# A nanobody on the helices of an odorant binding protein

The binder covers a largely helical surface, edged by loops, on an odorant binding protein from Ditrysia, a group of moths and butterflies. All structures and changes in binding here are computed predictions, and none has been checked by experiment.

Target: MSKFFQFLLCCCVIGVSYGKTEAEVKAYFMKLGIQCSRDWNITPDEMVMMQKHKLPDSENARCLMACVYRKAEWMDDKGMFDVAAAEAMVVKTHEEDTTMIENSKKLFEVCKAVNDETVKDGEKGCDRAAHLFKCLTENASKMGFKI

Starting nanobody: QVQLQESGGGLVQAGGSLRLSCAASGNTFGIVIMGWYRQAPGKERELVASITIQGNTNYADSVKGRFTISRDNAKNTVYLQMNSLKPEDTAVYYCAAVQEDFGVFVGLFGGVKRYWGQGTQVTVSS

The two are predicted to dock like this:
Amino acid sequence: MSKFFQFLLCCCVIGVSYGKTEAEVKAYFMKLGIQCSRDWNITPDEMVMMQKHKLPDSENARCLMACVYRKAEWMDDKGMFDVAAAEAMVVKTHEEDTTMIENSKKLFEVCKAVNDETVKDGEKGCDRAAHLFKCLTENASKMGFKI
Amino acid sequence: QVQLQESGGGLVQAGGSLRLSCAASGNTFGIVIMGWYRQAPGKERELVASITIQGNTNYADSVKGRFTISRDNAKNTVYLQMNSLKPEDTAVYYCAAVQEDFGVFVGLFGGVKRYWGQGTQVTVSS
Repeated sequence: MSKFFQFLLCCCVIGVSYGKTEAEVKAYFMKLGIQCSRDWNITPDEMVMMQKHKLPDSENARCLMACVYRKAEWMDDKGMFDVAAAEAMVVKTHEEDTTMIENSKKLFEVCKAVNDETVKDGEKGCDRAAHLFKCLTENASKMGFKI
Repeated sequence: QVQLQESGGGLVQAGGSLRLSCAASGNTFGIVIMGWYRQAPGKERELVASITIQGNTNYADSVKGRFTISRDNAKNTVYLQMNSLKPEDTAVYYCAAVQEDFGVFVGLFGGVKRYWGQGTQVTVSS
């Protein structure tokens, strides 16, 4: 086996972090949520609330979202929303959809305001992740997303 | 759509045991949580136990140590082992499944997909 083939195997493992289709992006974030539920166990009622675009008022739900956002690199080590990283992910995963990219950038620019809010848990990031979830879901339809 | 079929209910004396089963069929891809709710006469439906696809469980305080939920992912089936049954456990038991087929965790896409079984009666006599 050539060194080129071994390099491709390594890159495939690293590069599988993002999907290129809507279904692949959905599967990616579903995988992150399942992984994070290992540490932050939620109930069926809590999942249904999230499916209704409302975050349950529980530490498990808030910290689940922080875990997901960190694994997606949308939230940094300080618990801050990383707008540039989120935009870069959307550009990479939706290269052929300039409307999706534009709408995502508008949404993230509005929701960057969560970084200006004072939160009780500081760098743990669970409270800020809850604010980010709320901002994204409240503003997504205004930016042309189906929610 | 997802269809849920419960079995295993019935009449049992206090101190006895029952095992409920719920099989999911239809479009089962993306079912991430399954569980059992119960509704006693004159009461609201309450979560009894749930289990995620990762095997993480939740129990109502009133059933901890007596009830055990388990899941067979290959069969899309969830089980509720109910031991040390009490008259206050008398209720209709409903299977539930929650399906995720959107990126709800990032707030960009979503929809409510929770499915219910028809329920199975559990009656615990004193």

Numbering is sequential along each chain, with no antibody scheme. Residues belong to the binder unless marked as the target's. Of its three binding loops, CDR1 begins near target Met30, Ile34 and Pro44, CDR2 beside target Asn41, and CDR3 across a broad, mostly hydrophobic patch. Each mutant is built on and compared with the running best, initially the starting nanobody.

## CDR2 and the span of CDR3

Problem: What does glycine in place of Asn56, in CDR2, do?

Solution: It is predicted to weaken binding. Asn56 hydrogen-bonds to the backbone of target Ser37 and rests against target Asn41. Glycine, lacking a side chain, only grazes that asparagine. The binder shifts and Gln99 loses its bond to target Gln51, suggesting that Asn56 helps position the whole nanobody.

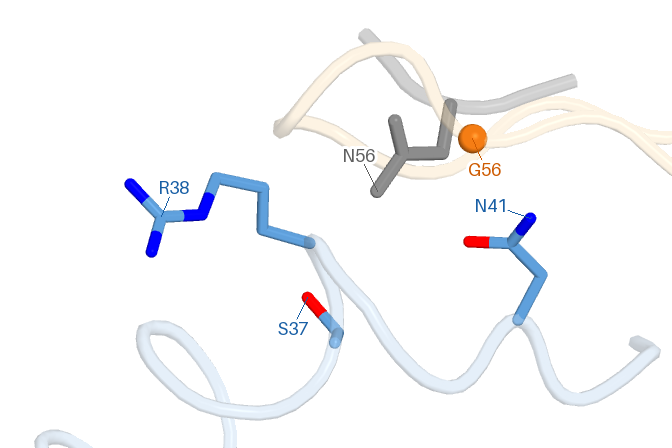
Glycine in place of Asn56 near target Ser37, Arg38 and Asn41, with the old side chain gray, the new orange and target residues blue. Throughout, dashed lines are the polar contacts of just the one model drawn; a bond that most other predictions lack is treated as absent in the text.

Problem: How does CDR3 take phenylalanine in place of Val104 and isoleucine in place of Arg114?

Solution: The mutant comes out far behind in the prediction, with no reliable placement. Val104 lies against target Met50 and Gln51, while Arg114 forms a salt bridge with target Asp45. Added bulk, lost charge or both could be responsible.

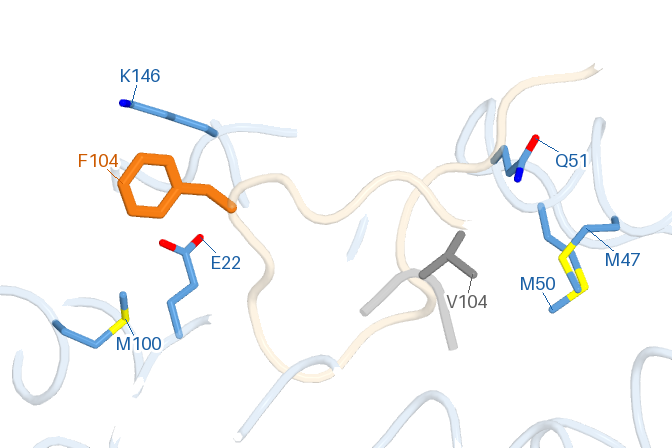
Phenylalanine in place of Val104, overlaid on the earlier pose near target Met50, Gln51 and Met100.

Problem: What follows from leucine in place of Val32 in CDR1 and glutamine in place of Phe102 in CDR3?

Solution: The pair is predicted to impair binding. Position 32 trades target Ile34 for target Met30, and glutamine scarcely reaches target Lys26, where the ring rested. The binder shifts, parting its Phe29 from target Met30. Lost nonpolar packing may contribute.

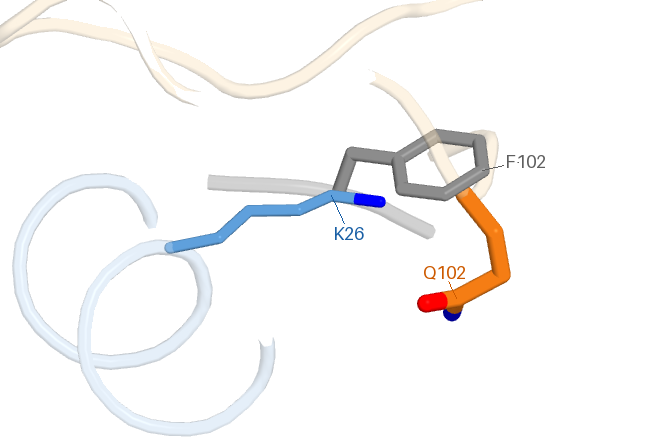
Glutamine in place of Phe102 near target Lys26, with the old binder overlaid on the new pose.

Problem: What about isoleucine in place of Val98 and tryptophan in place of Arg114, at opposite ends of CDR3?

Solution: These are predicted to destabilize the complex greatly, and no trustworthy pose emerges. Val98 sits against target Pro44 and Met47, where room may be limited. Tryptophan cannot replace arginine's charge beside target Asp45.

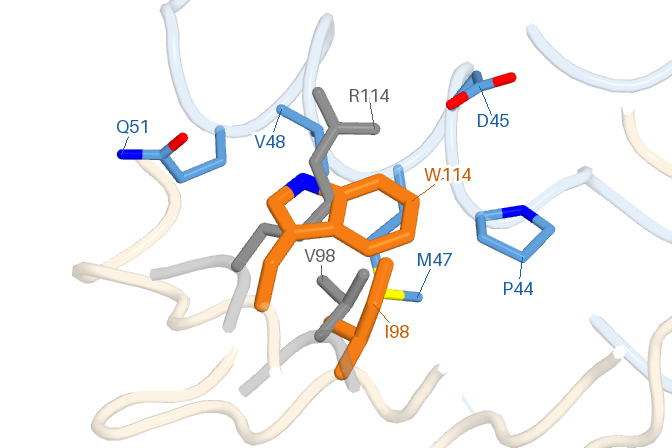
Isoleucine in place of Val98 and tryptophan in place of Arg114 near target Pro44, Asp45 and Met47.

Problem: How do serine in place of Gly110 and leucine in place of Arg114 affect CDR3?

Solution: Binding is predicted to weaken sharply, and the pose is uncertain. Gly110 only brushes target His53, though it may lend flexibility. Removing the salt bridge to target Asp45 is a recurring suspect, but so far always accompanies another substitution.

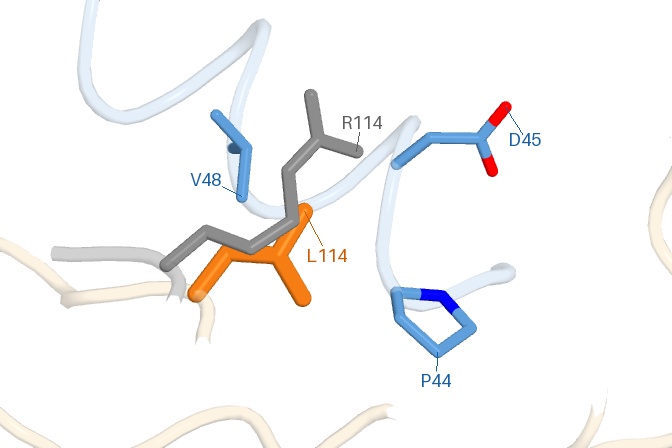
Leucine in place of Arg114 near target Pro44, Asp45 and Val48.

## The CDR2 edge and the middle of CDR3

Problem: What comes of asparagine in place of Thr52 in CDR2 and isoleucine in place of Val104 in CDR3?

Solution: This mutant comes out ahead in the prediction and becomes the running best. Threonine hardly meets the target, whereas the longer amide hydrogen-bonds to target Asn41 and the backbone of target Ser37. Asn58 gives up its own bond to target Asn41. Ile104 leaves target Met50 and Gln51 for target Met100. Either substitution could supply the gain.

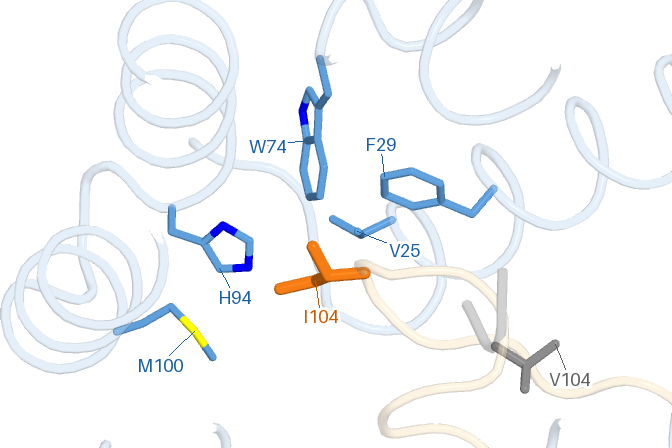
Isoleucine in place of Val104 near target Trp74 and Met100, with the old binder overlaid on the new pose.

Problem: What happens with threonine in place of Asn56 in CDR2 and glutamine in place of Asp101 in CDR3?

Solution: Together they are predicted to destabilize the complex. Asn56 now bonds to the backbone at target Ser37 and Arg38, but the shorter threonine keeps only the latter bond. Neutral glutamine loses aspartate's salt bridge with target Lys26. New contacts elsewhere apparently fail to compensate.

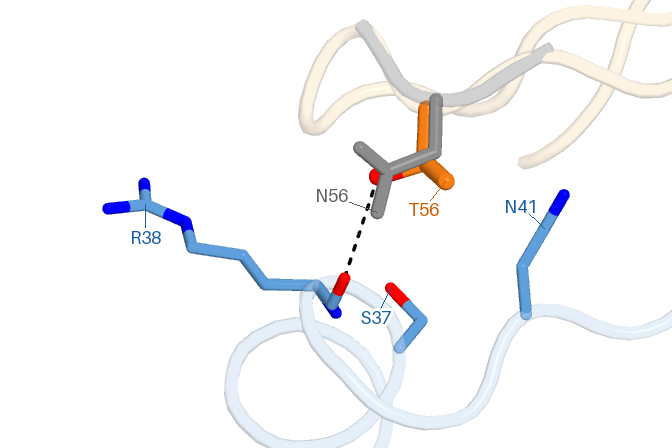
Threonine in place of Asn56 near target Ser37, Arg38 and Asn41.

Problem: How do aspartate in place of Gln54 in CDR2 and phenylalanine in place of Ile104 in CDR3 fare?

Solution: They are predicted to impair binding severely, leaving no dependable pose. Gln54 donates a hydrogen bond to the backbone of target Ile34, which charged aspartate's side chain cannot do. Ile104 touches target Met100, and a ring may fit poorly there, although phenylalanine is never tested alone.

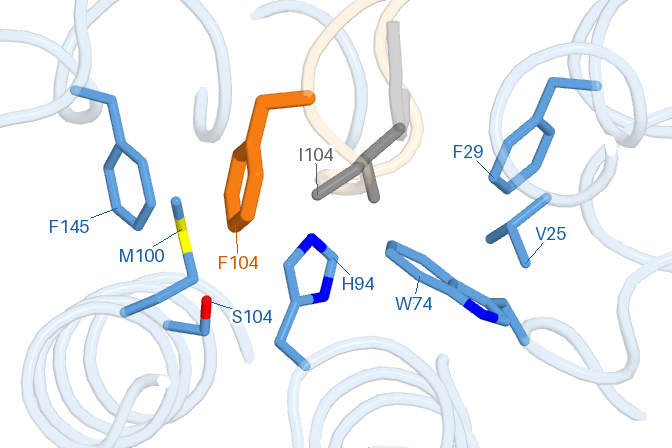
Phenylalanine in place of Ile104 near target Phe29, Trp74 and Met100.

Problem: What is the effect of threonine in place of Asp101 and alanine in place of Phe105, both in CDR3?

Solution: The prediction puts this mutant behind. Threonine keeps no steady contact, forfeiting the salt bridge to target Lys26. In the running best, Phe105 nestles against target Trp74, Leu107 and Phe108, while alanine's methyl group only skims the surface. Both losses plausibly matter.

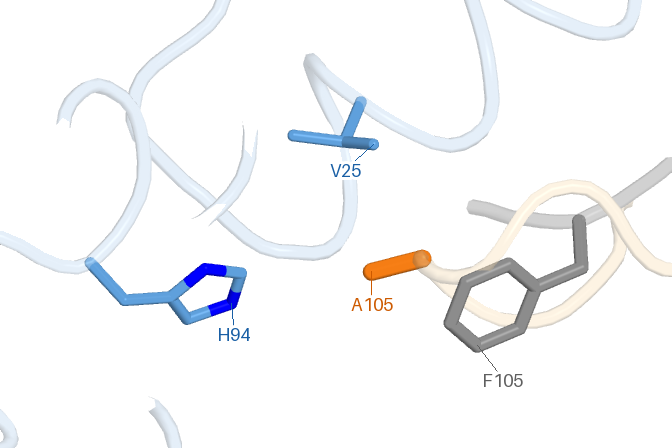
Alanine in place of Phe105 near target Val25 and His94, with the old binder overlaid on the new pose.

Problem: What does serine in place of Leu108 do in CDR3?

Solution: It is predicted to strengthen binding greatly, making this the running best. Leucine lies against target Leu136 and Thr137, whereas serine just grazes target Lys26. Framework Tyr37 gains contact with target Pro44. These contacts do not explain so large a gain; perhaps a small polar residue lets the loop settle better.

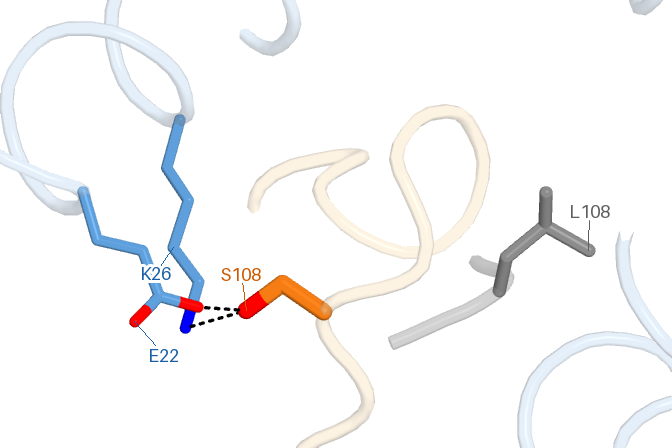
Serine in place of Leu108 near target Glu22 and Lys26, with the old binder overlaid on the new pose.

Problem: How does CDR3 respond to glutamate in place of Gly103 and proline in place of Ser108?

Solution: The mutant falls far behind in the prediction. Both positions go from grazing target Lys26 to closer contacts: Glu103 bonds to it through the backbone, and Pro108 meets target Gly33, Met65 and Val68. However, the binder shifts, separating Ile33 from target Ile42 and Asn52 from target Ser37. A reshaped loop may cost more than it gains.

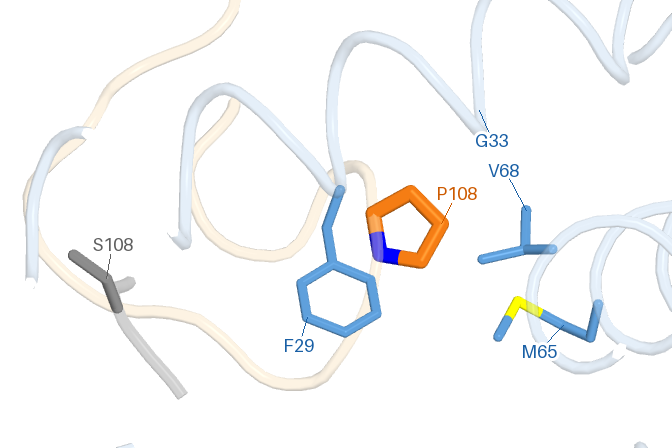
Proline in place of Ser108 near target Gly33, Met65 and Val68, with the old binder overlaid on the new pose.

## Along the target from Asn41 to His53

Problem: What changes with histidine in place of Ser50 and serine in place of Thr57, both in CDR2?

Solution: Predicted binding is about the same, so neither is kept. Ser50 touches only target Pro44, while histidine adds packing and hydrogen bonds along target Asn41 to Thr43. Position 57 loses its backbone bond to target Asn41, and Asn58 leaves target Thr43. Gains and losses may cancel.

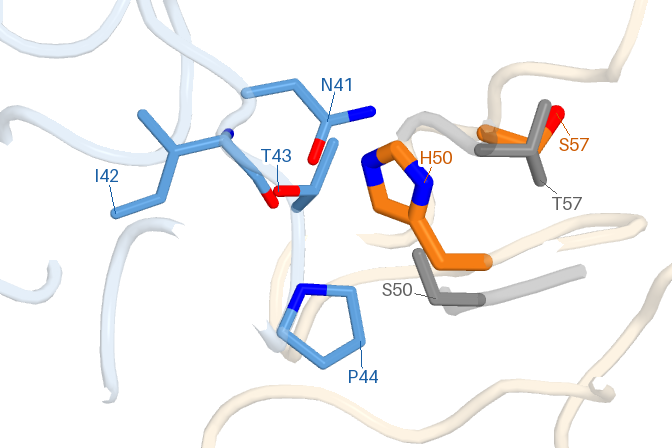
Histidine in place of Ser50 and serine in place of Thr57 near target Asn41 to Pro44.

Problem: What does asparagine in place of Arg114, in CDR3, do by itself?

Solution: It is predicted to weaken binding. Asparagine still touches target Val48 but loses the salt bridge to target Asp45, and neighboring Lys113 loses its backbone bond to target Gln51. This isolates position 114 and suggests that arginine's charge and reach matter.

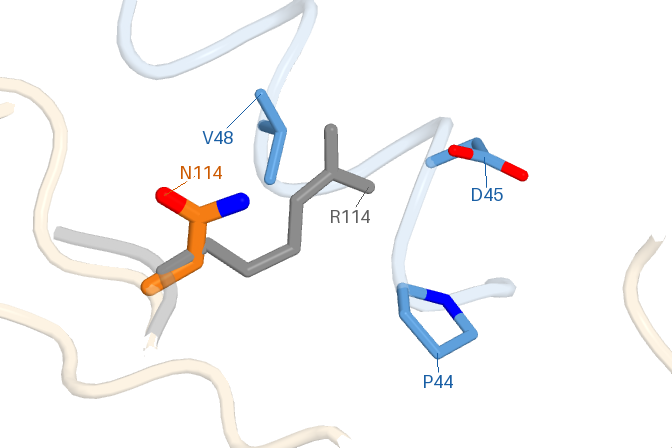
Asparagine in place of Arg114 near target Pro44, Asp45 and Val48.

Problem: How does proline in place of Val112 suit CDR3?

Solution: The prediction is essentially level, and valine stays. Proline keeps valine's contact with target Lys52 but not with target Val48, so the latter seems dispensable at this position.

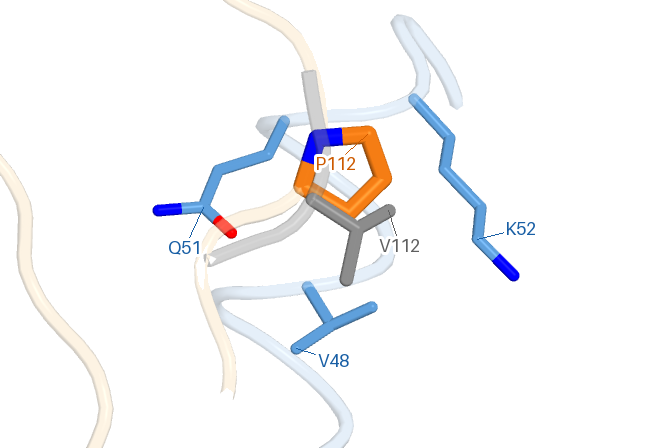
Proline in place of Val112 near target Val48, Gln51 and Lys52.

Problem: And proline in place of Gly111, next door?

Solution: Predicted stability hardly changes, and glycine stays. Glycine only brushes target Gln51, and proline makes no lasting contact. Although Phe105 picks up target Met50 and Phe133, stiffening this spot brings no evident benefit.

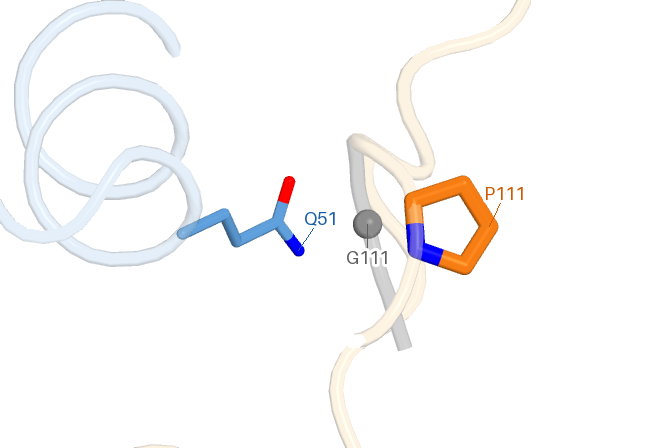
Proline in place of Gly111 near target Gln51.

Problem: What results from histidine in place of Asn58 in CDR2 and threonine in place of Gly103 in CDR3?

Solution: The pair is predicted to improve binding and becomes the running best. Histidine keeps asparagine's contact with target Thr43. Threonine rests against target Lys26 and Phe29, where glycine offered almost nothing. Phe105 gains target Met50 and Leu64, plus a backbone bond to target Tyr69. Better CDR3 seating is plausible, but neither substitution is isolated.

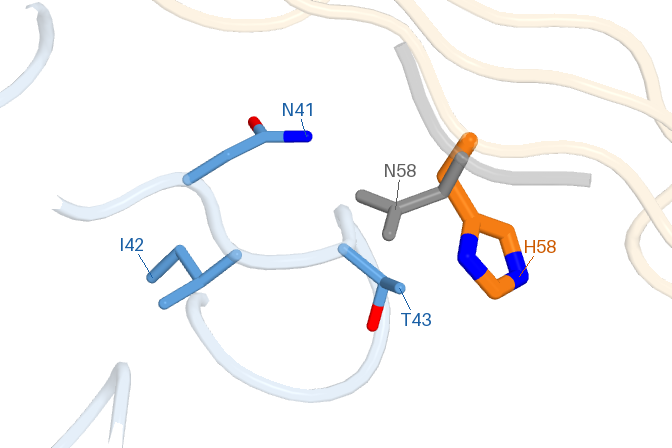
Histidine in place of Asn58 near target Asn41, Ile42 and Thr43.

Problem: What about alanine in place of His58 in CDR2 and leucine in place of Val112 in CDR3?

Solution: They are predicted to destabilize the complex substantially, with no credible pose. Alanine removes the ring lying on target Thr43, and leucine may crowd target Val48 and Lys52, which valine touches. Their separate effects are unknown.

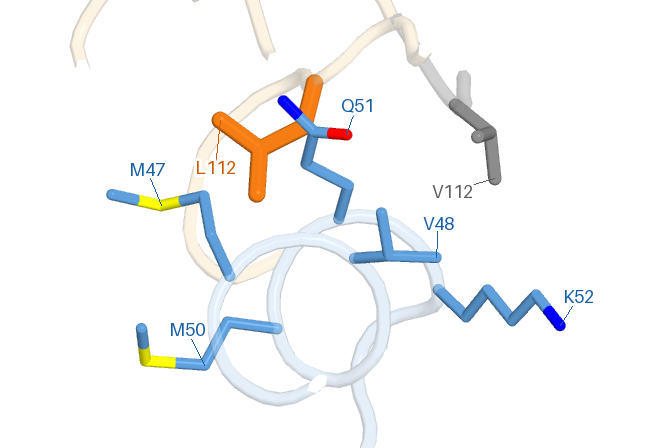
Leucine in place of Val112, overlaid on the earlier pose near target Val48, Gln51 and Lys52.

## What this target wants from a binder

The overall best carries Asn52, His58, Thr103, Ile104 and Ser108. It comes out far ahead of the start in the prediction, with a confidently modelled interface.

Final nanobody: QVQLQESGGGLVQAGGSLRLSCAASGNTFGIVIMGWYRQAPGKERELVASINIQGNTHYADSVKGRFTISRDNAKNTVYLQMNSLKPEDTAVYYCAAVQEDFTIFVGSFGGVKRYWGQGTQVTVSS

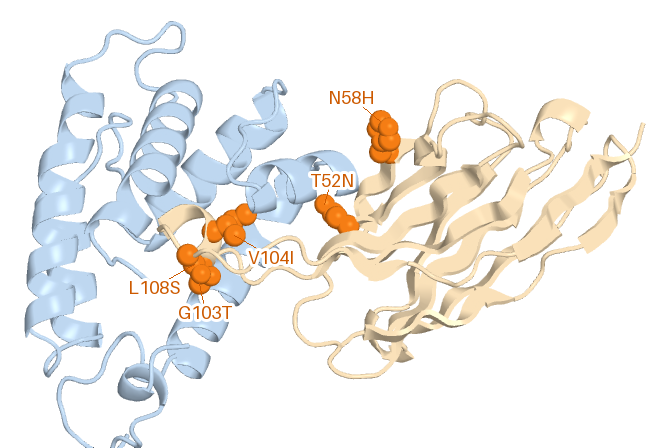
The final complex, with the target pale blue, the binder pale orange and side chains that differ from the start as orange spheres.

The predictions favor hydrogen-bonding amides in CDR2: Asn52, Gln54 and Asn56 grip the target's backbone from Ile34 to Arg38, and Asn52 also bonds to target Asn41. Nearby, Ile33, Tyr37, Leu47 and Val98 surround target Pro44, while Arg114 supplies a positive charge for target Asp45.

In CDR3, they favor aromatic Phe102 and Phe105, the latter against target Met50, Leu64, Met65, Val68, Tyr69 and Phe133, with moderate-sized side chains at 103 and 104. Small, polar Ser108, finally bonded through its backbone to target His53, gives the clearest single gain. CDR3's contacts vary between models, so its exact partners deserve caution.

The predictions argue most directly against glycine at 56, leucine at 108 and replacing Arg114. Paired substitutions also warn against phenylalanine at 104, proline at 108 and removing Asp101. Extra contacts appear to help only when the rest of the interface stays seated.